Successive mutations in an antibody against a bacterial lipocalin-like protein

The surface that the antibody covers is made of neighbouring strands and the loops beside them. It joins three kinds of chemistry: a hydrophobic patch on the strands, several acidic side chains, and a loop rich in proline and glycine. The target is a lipocalin-like domain-containing protein from a bacterial candidate phylum, and the binder is an antibody Fv with one heavy and one light variable domain. All structures and binding effects described here are calculated; none has been measured. Residues are numbered sequentially along each chain as shown, not by an antibody scheme.

Target sequence: MSKTGDWQGTWTIDYLTWTGDRNQGVVILDDERCLSGSDALYRYSGRYTVRDRTLLCDGVEMTPANGCRVTPWGEEASACQVVLWGRRAGAAIEGMMINPGNPHLRFRMTRQTS

Starting antibody sequence: VH: QVQLTESGPGLVAPSQSLSITCTVSGFSRKNPQDHWVRQPPGKGLEWLVVIGPSGKKDYNSALKSRLSISKDNSKSQVFLKMNSLQTDDTAMYYCARLSVLEYWGQGTTLTVSS VL: DIELTQSPATLSVTPGDSVSLSCRASQSLDILLHWYQQKSHESPRLLIKYAFLLYSGIPSRFSGSGSGTDFTLSINSVETEDFGMYFCQQTYSTPYTFGGGTKLEIK

In silico complex, binder last:
């Protein structure tokens, strides 16, 4: 079982939607391998796995919030499932937000110090 | 228990059209992706098409001109149509569900023969 | 289209042997490579998703590794129920192509 202690905590997430709009939010990786978070348009929930320097979040549910009615790809839906896959270097993780049939969206997570 | 069941015509003549239905039961996850995959006798697997929760579609480019996918969420059904059938379209046709093909039907055989 | 090349085409082994099956991609897939098993007259079943994540209910003797273009499915101590076809599939971009398969057969 991989140790998650170096990964646990609060992260800022940044990504561009399909229209090029920048979204910034917060992601929490907890000690039970759960991912949660939100930005201005979506709530996130799911689980995470770490192996070596790779973060994998299979089946993260993104739920539109605050009047949003579309996925980050502009599709009408009450929620969508995404895969987050990224590589860590120090306090940053860079990778892709993946939804089948849609273009990959790049994301960056940055560890918050508190 | 999740079940996917394909139903189709079995035997068709060349130049005719295929129409097959996948019926899904026991599934509780919202907004799944649905795929069609075929397998000629004794050969490998060929991915055909995906339809997402909003109805967005993406096709195997080699077959795009002959394929059509649609769905009826109220009946939990997914439909595949293929026009201008030829003998090399003879195969087992499977429906499968989610972004990774986690659930597969039992398949339905199509034979294209004069 | 992304081409997946599986090798060897056929692997003949005795139960108890440990084996590795290869899948090579024509371009980087990151980790978006999945492994399926198909026994005679059955539908495929998912074994491993995202190169290394063992699917629920699959025996721990199965494991996956690799990223980018080179991927391996390993079976530690093959059992008689493991004989059949093995396919890799990518979901990096459509069409979501499969490899040509490796047949695992009894020696």

In the starting model the light chain covers the strands. Its Ile31, Tyr50, Phe52 and Leu53 lie against target Leu56, with Trp85, Val83 and Arg51 around it, while Leu32 meets target Ile98. Light Lys49 forms a salt bridge with target Asp58, and light Tyr50 hydrogen-bonds to the same residue. The heavy chain lies over the loops, where Lys56 pairs with target Glu75 and Ser99 rests on target Pro100. Each mutant below is compared with the parent sequence, meaning the best design up to that point.

The first mutant carries heavy Ser54→Lys, in CDR-H2, and light Leu32→Trp, in CDR-L1. Heavy Ser54 only grazes target Glu75 and Glu76, whereas light Leu32 packs against target Ile98. Together the mutations are computed to be strongly unfavorable, and the parent sequence stays. The model finds no reliable placement for either new side chain. A lysine near two glutamates should suit their charge, so the bulk of tryptophan is a possible cause, but the pair cannot be separated.

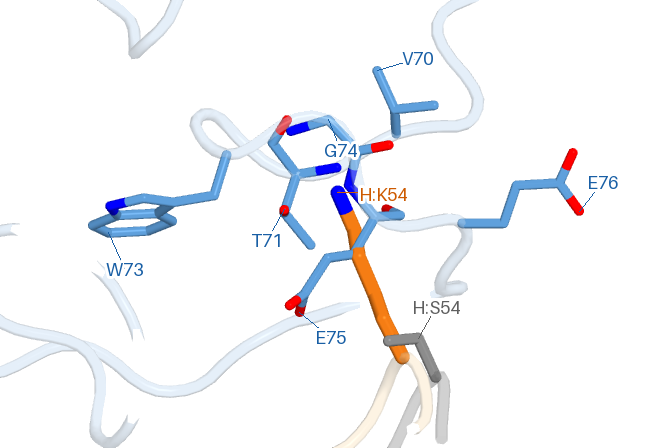
Heavy Ser54→Lys laid onto the earlier design's pose, with the old side chain gray, the new one orange and target residues, including Glu75 and Glu76, blue. These views use one predicted model apiece and draw its polar contacts as dashes; the text counts only contacts that most of the models share.

The next mutant has a single mutation, light Tyr96→Trp, in CDR-L3. The tyrosine side chain hydrogen-bonds to the backbone of target Gly101. The mutant is a poorer predicted binder, so the parent sequence is kept. Tryptophan has no dependable position in the model. It lacks the tyrosine hydroxyl, and the loss of that polar group probably contributes.

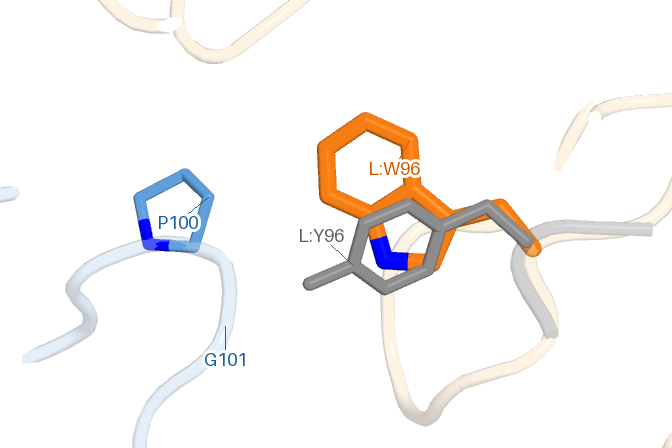
Light Tyr96→Trp beside target Pro100 and Gly101.

Four mutations come together next: heavy Asp58→Asn in CDR-H2, light Ile31→Asn in CDR-L1, and light Tyr50→His and Leu53→Ser in CDR-L2. Heavy Asp58 makes slight contact with target Gly101. Light Ile31 packs on target Leu56 and Trp85, light Leu53 on Leu56, and light Tyr50 on Leu56, Asp58 and Val83, with a hydrogen bond to Asp58. The mutant scores far below the parent sequence, which remains in place. None of the four replacements is placed with confidence. The light-chain mutations as a group put smaller or more polar side chains against a largely hydrophobic patch, a likely reason for the loss, though no one of them can be blamed.

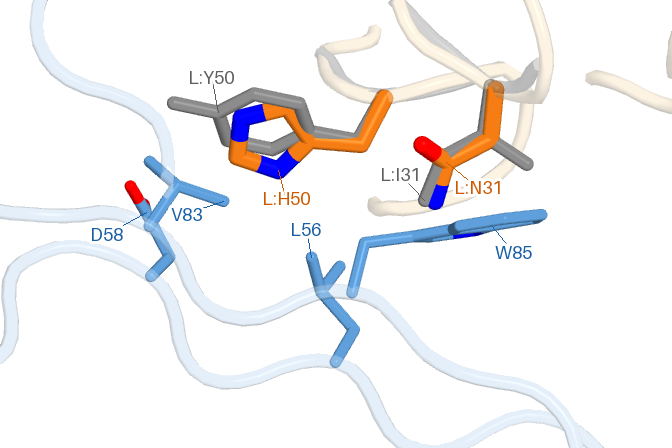
Light Tyr50→His and Ile31→Asn laid onto the earlier design's pose, with target Leu56, Asp58, Val83 and Trp85.

Heavy Lys56→Leu, in CDR-H2, is tested alone. The lysine packs on target Glu75, forms a salt bridge with it, and hydrogen-bonds to target Asn102. With leucine the modelled interaction gets weaker, and the mutation is not carried forward. The new side chain has no settled position. Leucine is uncharged and cannot answer the glutamate, which probably accounts for at least part of the loss.

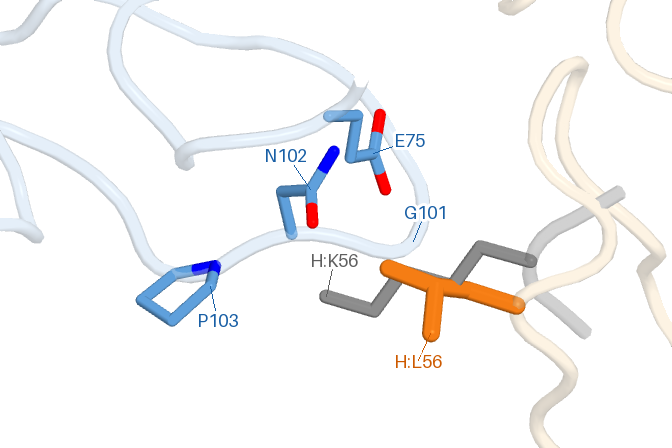
Heavy Lys56→Leu near target Glu75, Gly101, Asn102 and Pro103.

The following mutant combines heavy Pro32→Asn, in CDR-H1, with heavy Ser99→Asp, in CDR-H3. Proline 32 has no lasting contact with the target, and Ser99 packs on target Pro100. This pair is computed to be favorable, and the mutant becomes the new parent sequence. Asn32 still makes no lasting contact, and Asp99 rests on Pro100 as the serine did. The contacts therefore do not explain the gain, nor show which mutation supplies it.

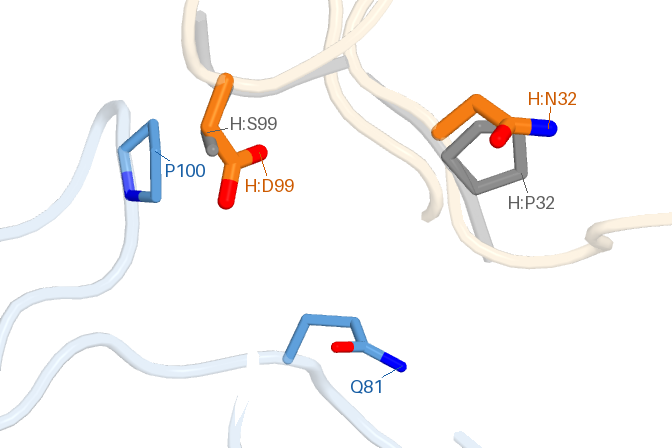
Heavy Ser99→Asp and Pro32→Asn, with target Gln81 and Pro100.

Heavy Gly52→Arg, in CDR-H2, is then made on that parent. The glycine has no lasting contact with the target. The mutant scores above its parent and replaces it. The arginine side chain hydrogen-bonds to the backbone of target Pro100 and packs on target Gly101, although heavy Gln33 gives up its own packing on Pro100. Since this mutation stands alone, the predicted gain belongs to it. A long, polar side chain where there was none is the likely reason.

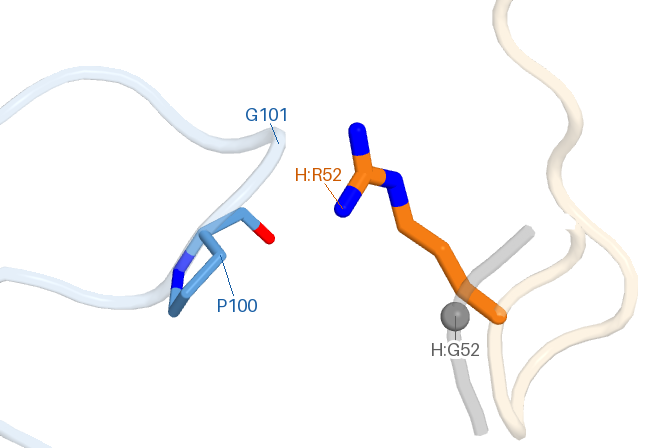
Heavy Gly52→Arg beside target Pro100 and Gly101.

Two mutations follow, heavy Asp58→Arg in CDR-H2 and light Lys49→Arg in the framework. Heavy Asp58 lightly touches target Gly101, while light Lys49 holds a salt bridge with target Asp58. The result is a large predicted loss, and the parent sequence does not change. Neither arginine is confidently placed. Light Arg49 keeps the positive charge, so charge alone does not explain the outcome, and the two effects remain tangled.

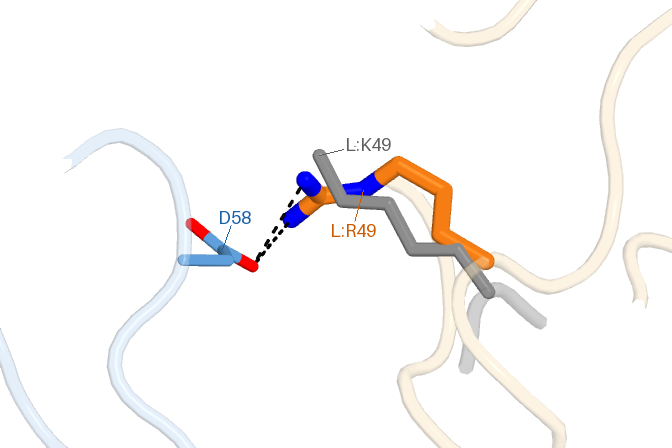
Light Lys49→Arg facing target Asp58.

Another double mutant joins heavy Arg52→Tyr with light Tyr50→Leu. The arginine brings its contacts with target Pro100 and Gly101, and light Tyr50 packs on target Leu56, Asp58 and Val83. The modelled interaction gets much weaker, so both positions revert to the parent sequence. The model settles on no position for either replacement. One mutation removes a positive charge and the other an aromatic ring; either might matter, and this mutant cannot say which.

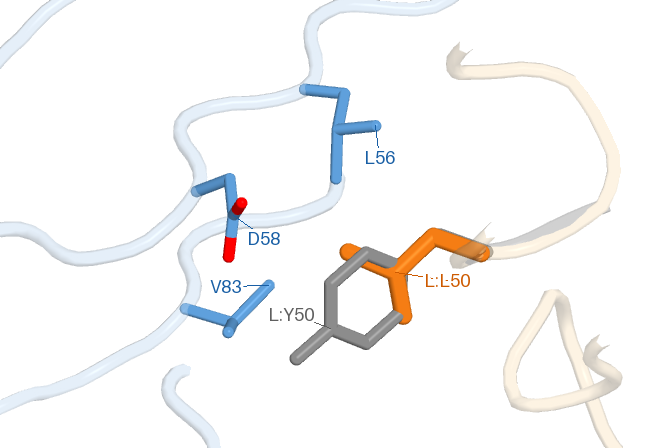
Light Tyr50→Leu laid onto the earlier design's pose, with target Leu56, Asp58 and Val83.

Four light-chain mutations come next: Leu32→Pro, Tyr50→Trp, Phe52→Val and Tyr96→Arg. In the parent, Leu32 packs on target Ile98, Tyr50 on Leu56, Asp58 and Val83, and Phe52 on Arg51, Thr54 and Leu56, while Tyr96 lightly touches Pro100 and Gly101. The mutant is predicted to bind about as well as the parent sequence, which is retained. Trp50 hydrogen-bonds to target Asp58 and packs on Asp58, Val83, Ile98 and Pro100. Arg96 packs on Pro100 and Pro32 on His104, but Val52 keeps only a faint contact with Leu56. On the heavy chain, Arg52 gains a salt bridge with target Glu75. Gains and losses may offset one another, with tryptophan preserving a large aromatic surface at position 50.

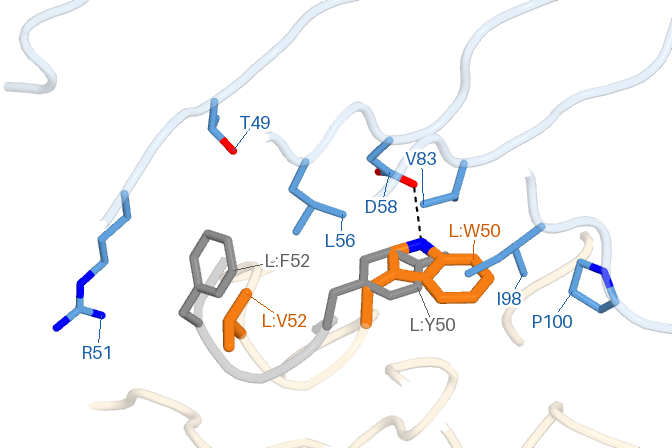
Light Tyr50→Trp and Phe52→Val among target residues including Arg51, Leu56, Asp58 and Val83.

The next set is heavy Arg52→Lys with light Leu32→Ile, Phe52→Glu and Leu53→Tyr. Heavy Arg52 contacts target Pro100 and Gly101; light Leu32 packs on Ile98, Phe52 on Arg51, Thr54 and Leu56, and Leu53 on Thr49, Leu56 and Asp58. The combination is a far poorer predicted binder and is dropped. All four new side chains lack a trustworthy placement. Glu52 sets a charge where a hydrophobic ring met Leu56, a plausible source of trouble, but the set does not isolate it.

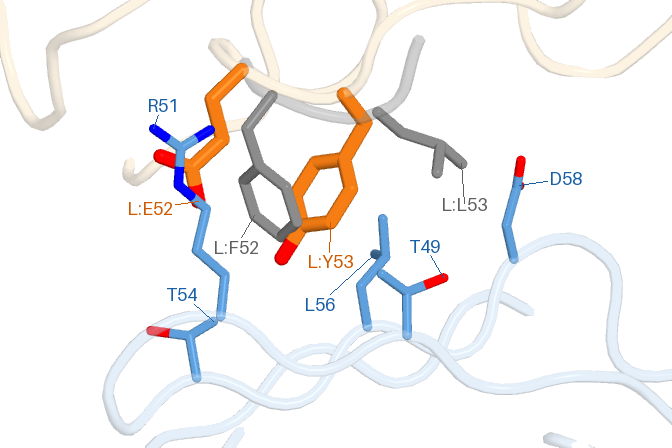
Light Leu53→Tyr and Phe52→Glu near target Thr49, Arg51, Thr54, Leu56 and Asp58.

Light Asp30→Leu, in CDR-L1, is paired with light Tyr96→Trp. Asp30 packs on target Trp85, and Tyr96 makes light contact with Pro100 and Gly101. The mutant scores below the parent sequence, which stands. Leu30 still packs on Trp85, Trp96 now packs on Pro100, and heavy Asn31 gains a hydrogen bond to target Ser78. Against this, light Phe52 loses its packing on Thr54, and the backbone of light Gly64 loses a hydrogen bond to Arg51. Those losses may outweigh the gains, but they cannot be assigned to one mutation.

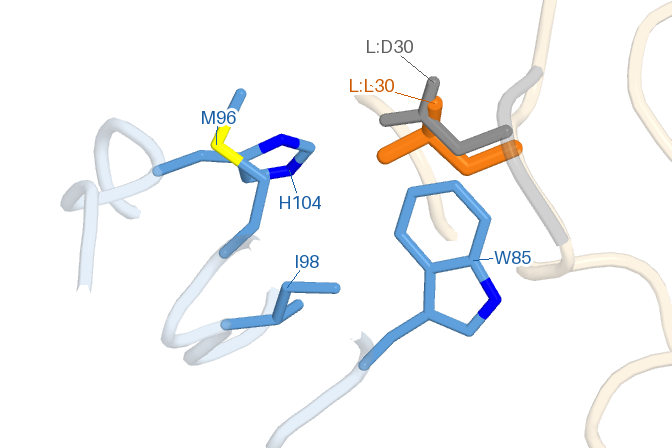
Light Asp30→Leu with target Trp85, Met96, Ile98 and His104.

Light Tyr50→Leu now appears by itself. The tyrosine again packs on target Leu56, Asp58 and Val83. The mutation alone is computed to be strongly unfavorable, and tyrosine stays. Leucine has no confident position. It is hydrophobic too, so the loss of the larger aromatic ring, with its polar hydroxyl, is the likely reason.

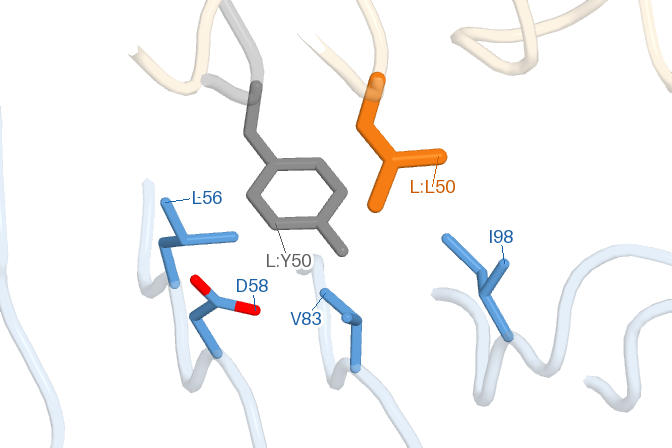
Light Tyr50→Leu, made alone, with target Leu56, Asp58, Val83 and Ile98.

Heavy Asn31→His, in CDR-H1, replaces a residue that only brushes target Ala79. The mutant is a better predicted binder and becomes the parent sequence. His31 makes no lasting contact with the target, so the contacts leave this gain unexplained.

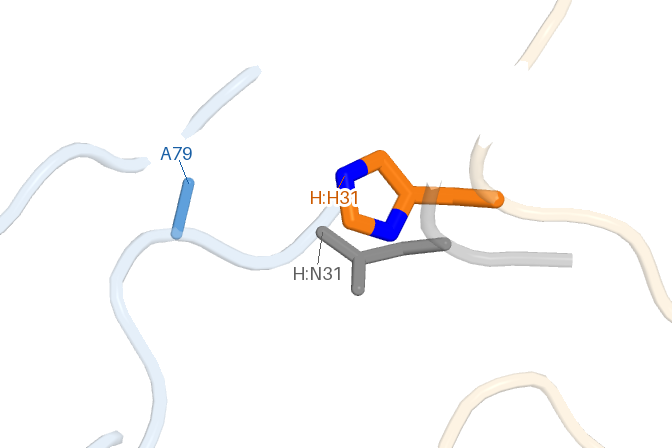
Heavy Asn31→His near target Ala79.

Light Tyr50→Asp is made on this new parent. Here the tyrosine packs on target Leu56, Asp58 and Val83 and hydrogen-bonds to Asp58. The predicted loss is large, and the mutation is discarded. The aspartate is not reliably placed. It removes the aromatic ring and brings a negative charge towards the target's own Asp58, so lost packing and repulsion are both likely.

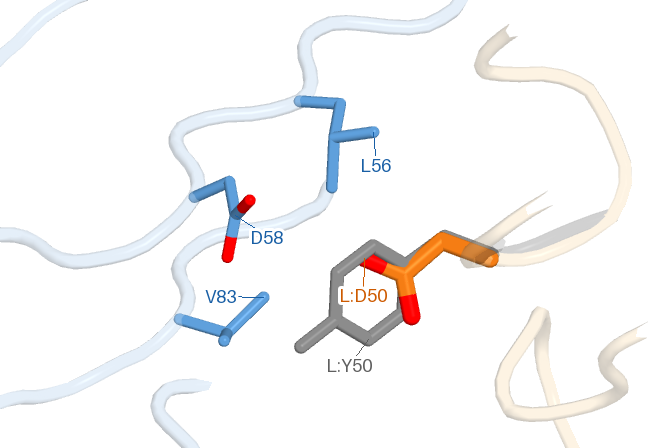
Light Tyr50→Asp laid onto the earlier design's pose, with target Leu56, Asp58 and Val83.

Four heavy-chain mutations are then combined: His31→Asn, which restores the original residue, Lys56→Gly and Asp58→Gln in CDR-H2, and Leu98→Arg in CDR-H3. His31 and Leu98 have no lasting contact. The Lys56 side chain hydrogen-bonds to the backbone of target Gly101, which heavy Asp58 lightly touches. The mutant scores above its parent and takes its place. Gln58 packs on Gly101, Arg98 comes near target Gly59 and Gln81, and Gly56 has only a slight contact with Glu75. Heavy Gln33 and Val50 now pack on Pro100, and Arg52 forms a salt bridge with Glu75. That arginine may supply the positive charge lost with Lys56, but the gain belongs to the set.

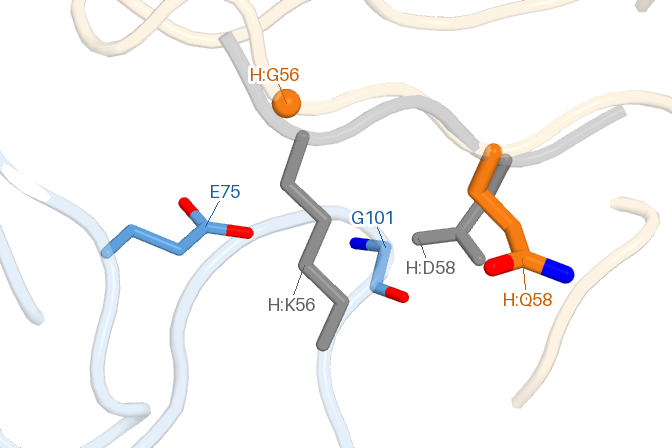
Heavy Lys56→Gly and Asp58→Gln, with the old binder laid onto the new pose, near target Glu75 and Gly101.

Heavy Val50→Ala, in CDR-H2, shortens a side chain that packs on target Pro100. The mutant scores far below the parent sequence, and valine is kept. Ala50 has no lasting contact with the target. Heavy Gln33 also loses its packing on Pro100, Arg52 its packing on Asn102, and Asp99 its place near target Asp58. Alanine's smaller hydrophobic surface is the likely origin of the loss.

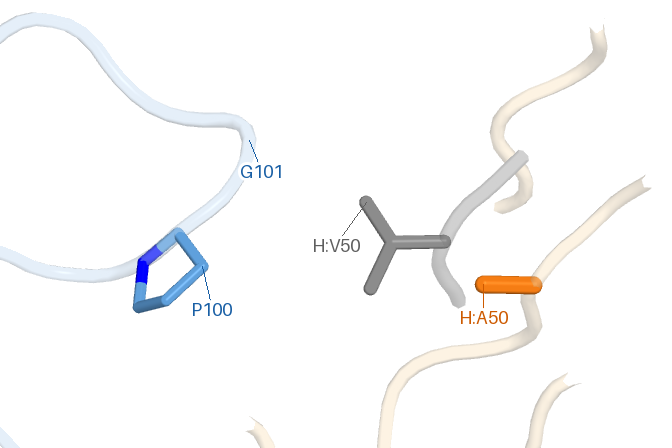
Heavy Val50→Ala beside target Pro100 and Gly101.

The best design overall is therefore the mutant with heavy Gly56, Gln58 and Arg98, which also carries Asn32, Arg52 and Asp99 from earlier steps. It is a far better predicted binder than the starting antibody, and its modelled interface is confident.

Final antibody sequence: VH: QVQLTESGPGLVAPSQSLSITCTVSGFSRKNNQDHWVRQPPGKGLEWLVVIRPSGGKQYNSALKSRLSISKDNSKSQVFLKMNSLQTDDTAMYYCARRDVLEYWGQGTTLTVSS VL: DIELTQSPATLSVTPGDSVSLSCRASQSLDILLHWYQQKSHESPRLLIKYAFLLYSGIPSRFSGSGSGTDFTLSINSVETEDFGMYFCQQTYSTPYTFGGGTKLEIK

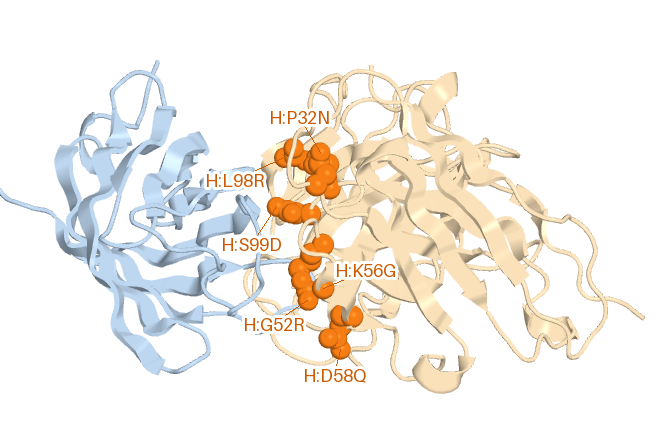
The whole final complex, with the target pale blue, the binder pale orange and the side chains that differ from the start shown as orange spheres.

Taken together, the predictions favor a binder that meets each part of this surface with a different chemistry. On the strands, light position 50 matters most clearly: it wants a large aromatic side chain over target Leu56, Asp58 and Val83. Leucine and aspartate each bring a large predicted loss alone, while tryptophan is tolerated within a group. Around it, hydrophobic residues at light 31, 32, 52 and 53 suit the patch, although their replacements were tested only in groups. Light Lys49 answers target Asp58, and arginine there remains unresolved.

At the proline and glycine loop, heavy position 50 needs the hydrophobic bulk of valine, since alanine is far poorer. Heavy position 52 favors a long, positively charged arginine over glycine; whether lysine or tyrosine could serve is open, because both were tested with other mutations. Light Tyr96 is preferred to tryptophan, though arginine is tolerated in one combination. Near target Glu75 a positive charge is useful, and heavy Arg52 may provide it when position 56 is glycine. The gains involving heavy positions 31, 32, 98 and 99 have no clear explanation in the contacts and offer no firm rule.

What the predictions advise against is trimming heavy Val50, losing the aromatic ring at light position 50, or placing a negative charge there. This last warning is local: heavy Asp99 and Glu102 both lie near target Asp58 in the best design, so a nearby like charge is not always prohibitive.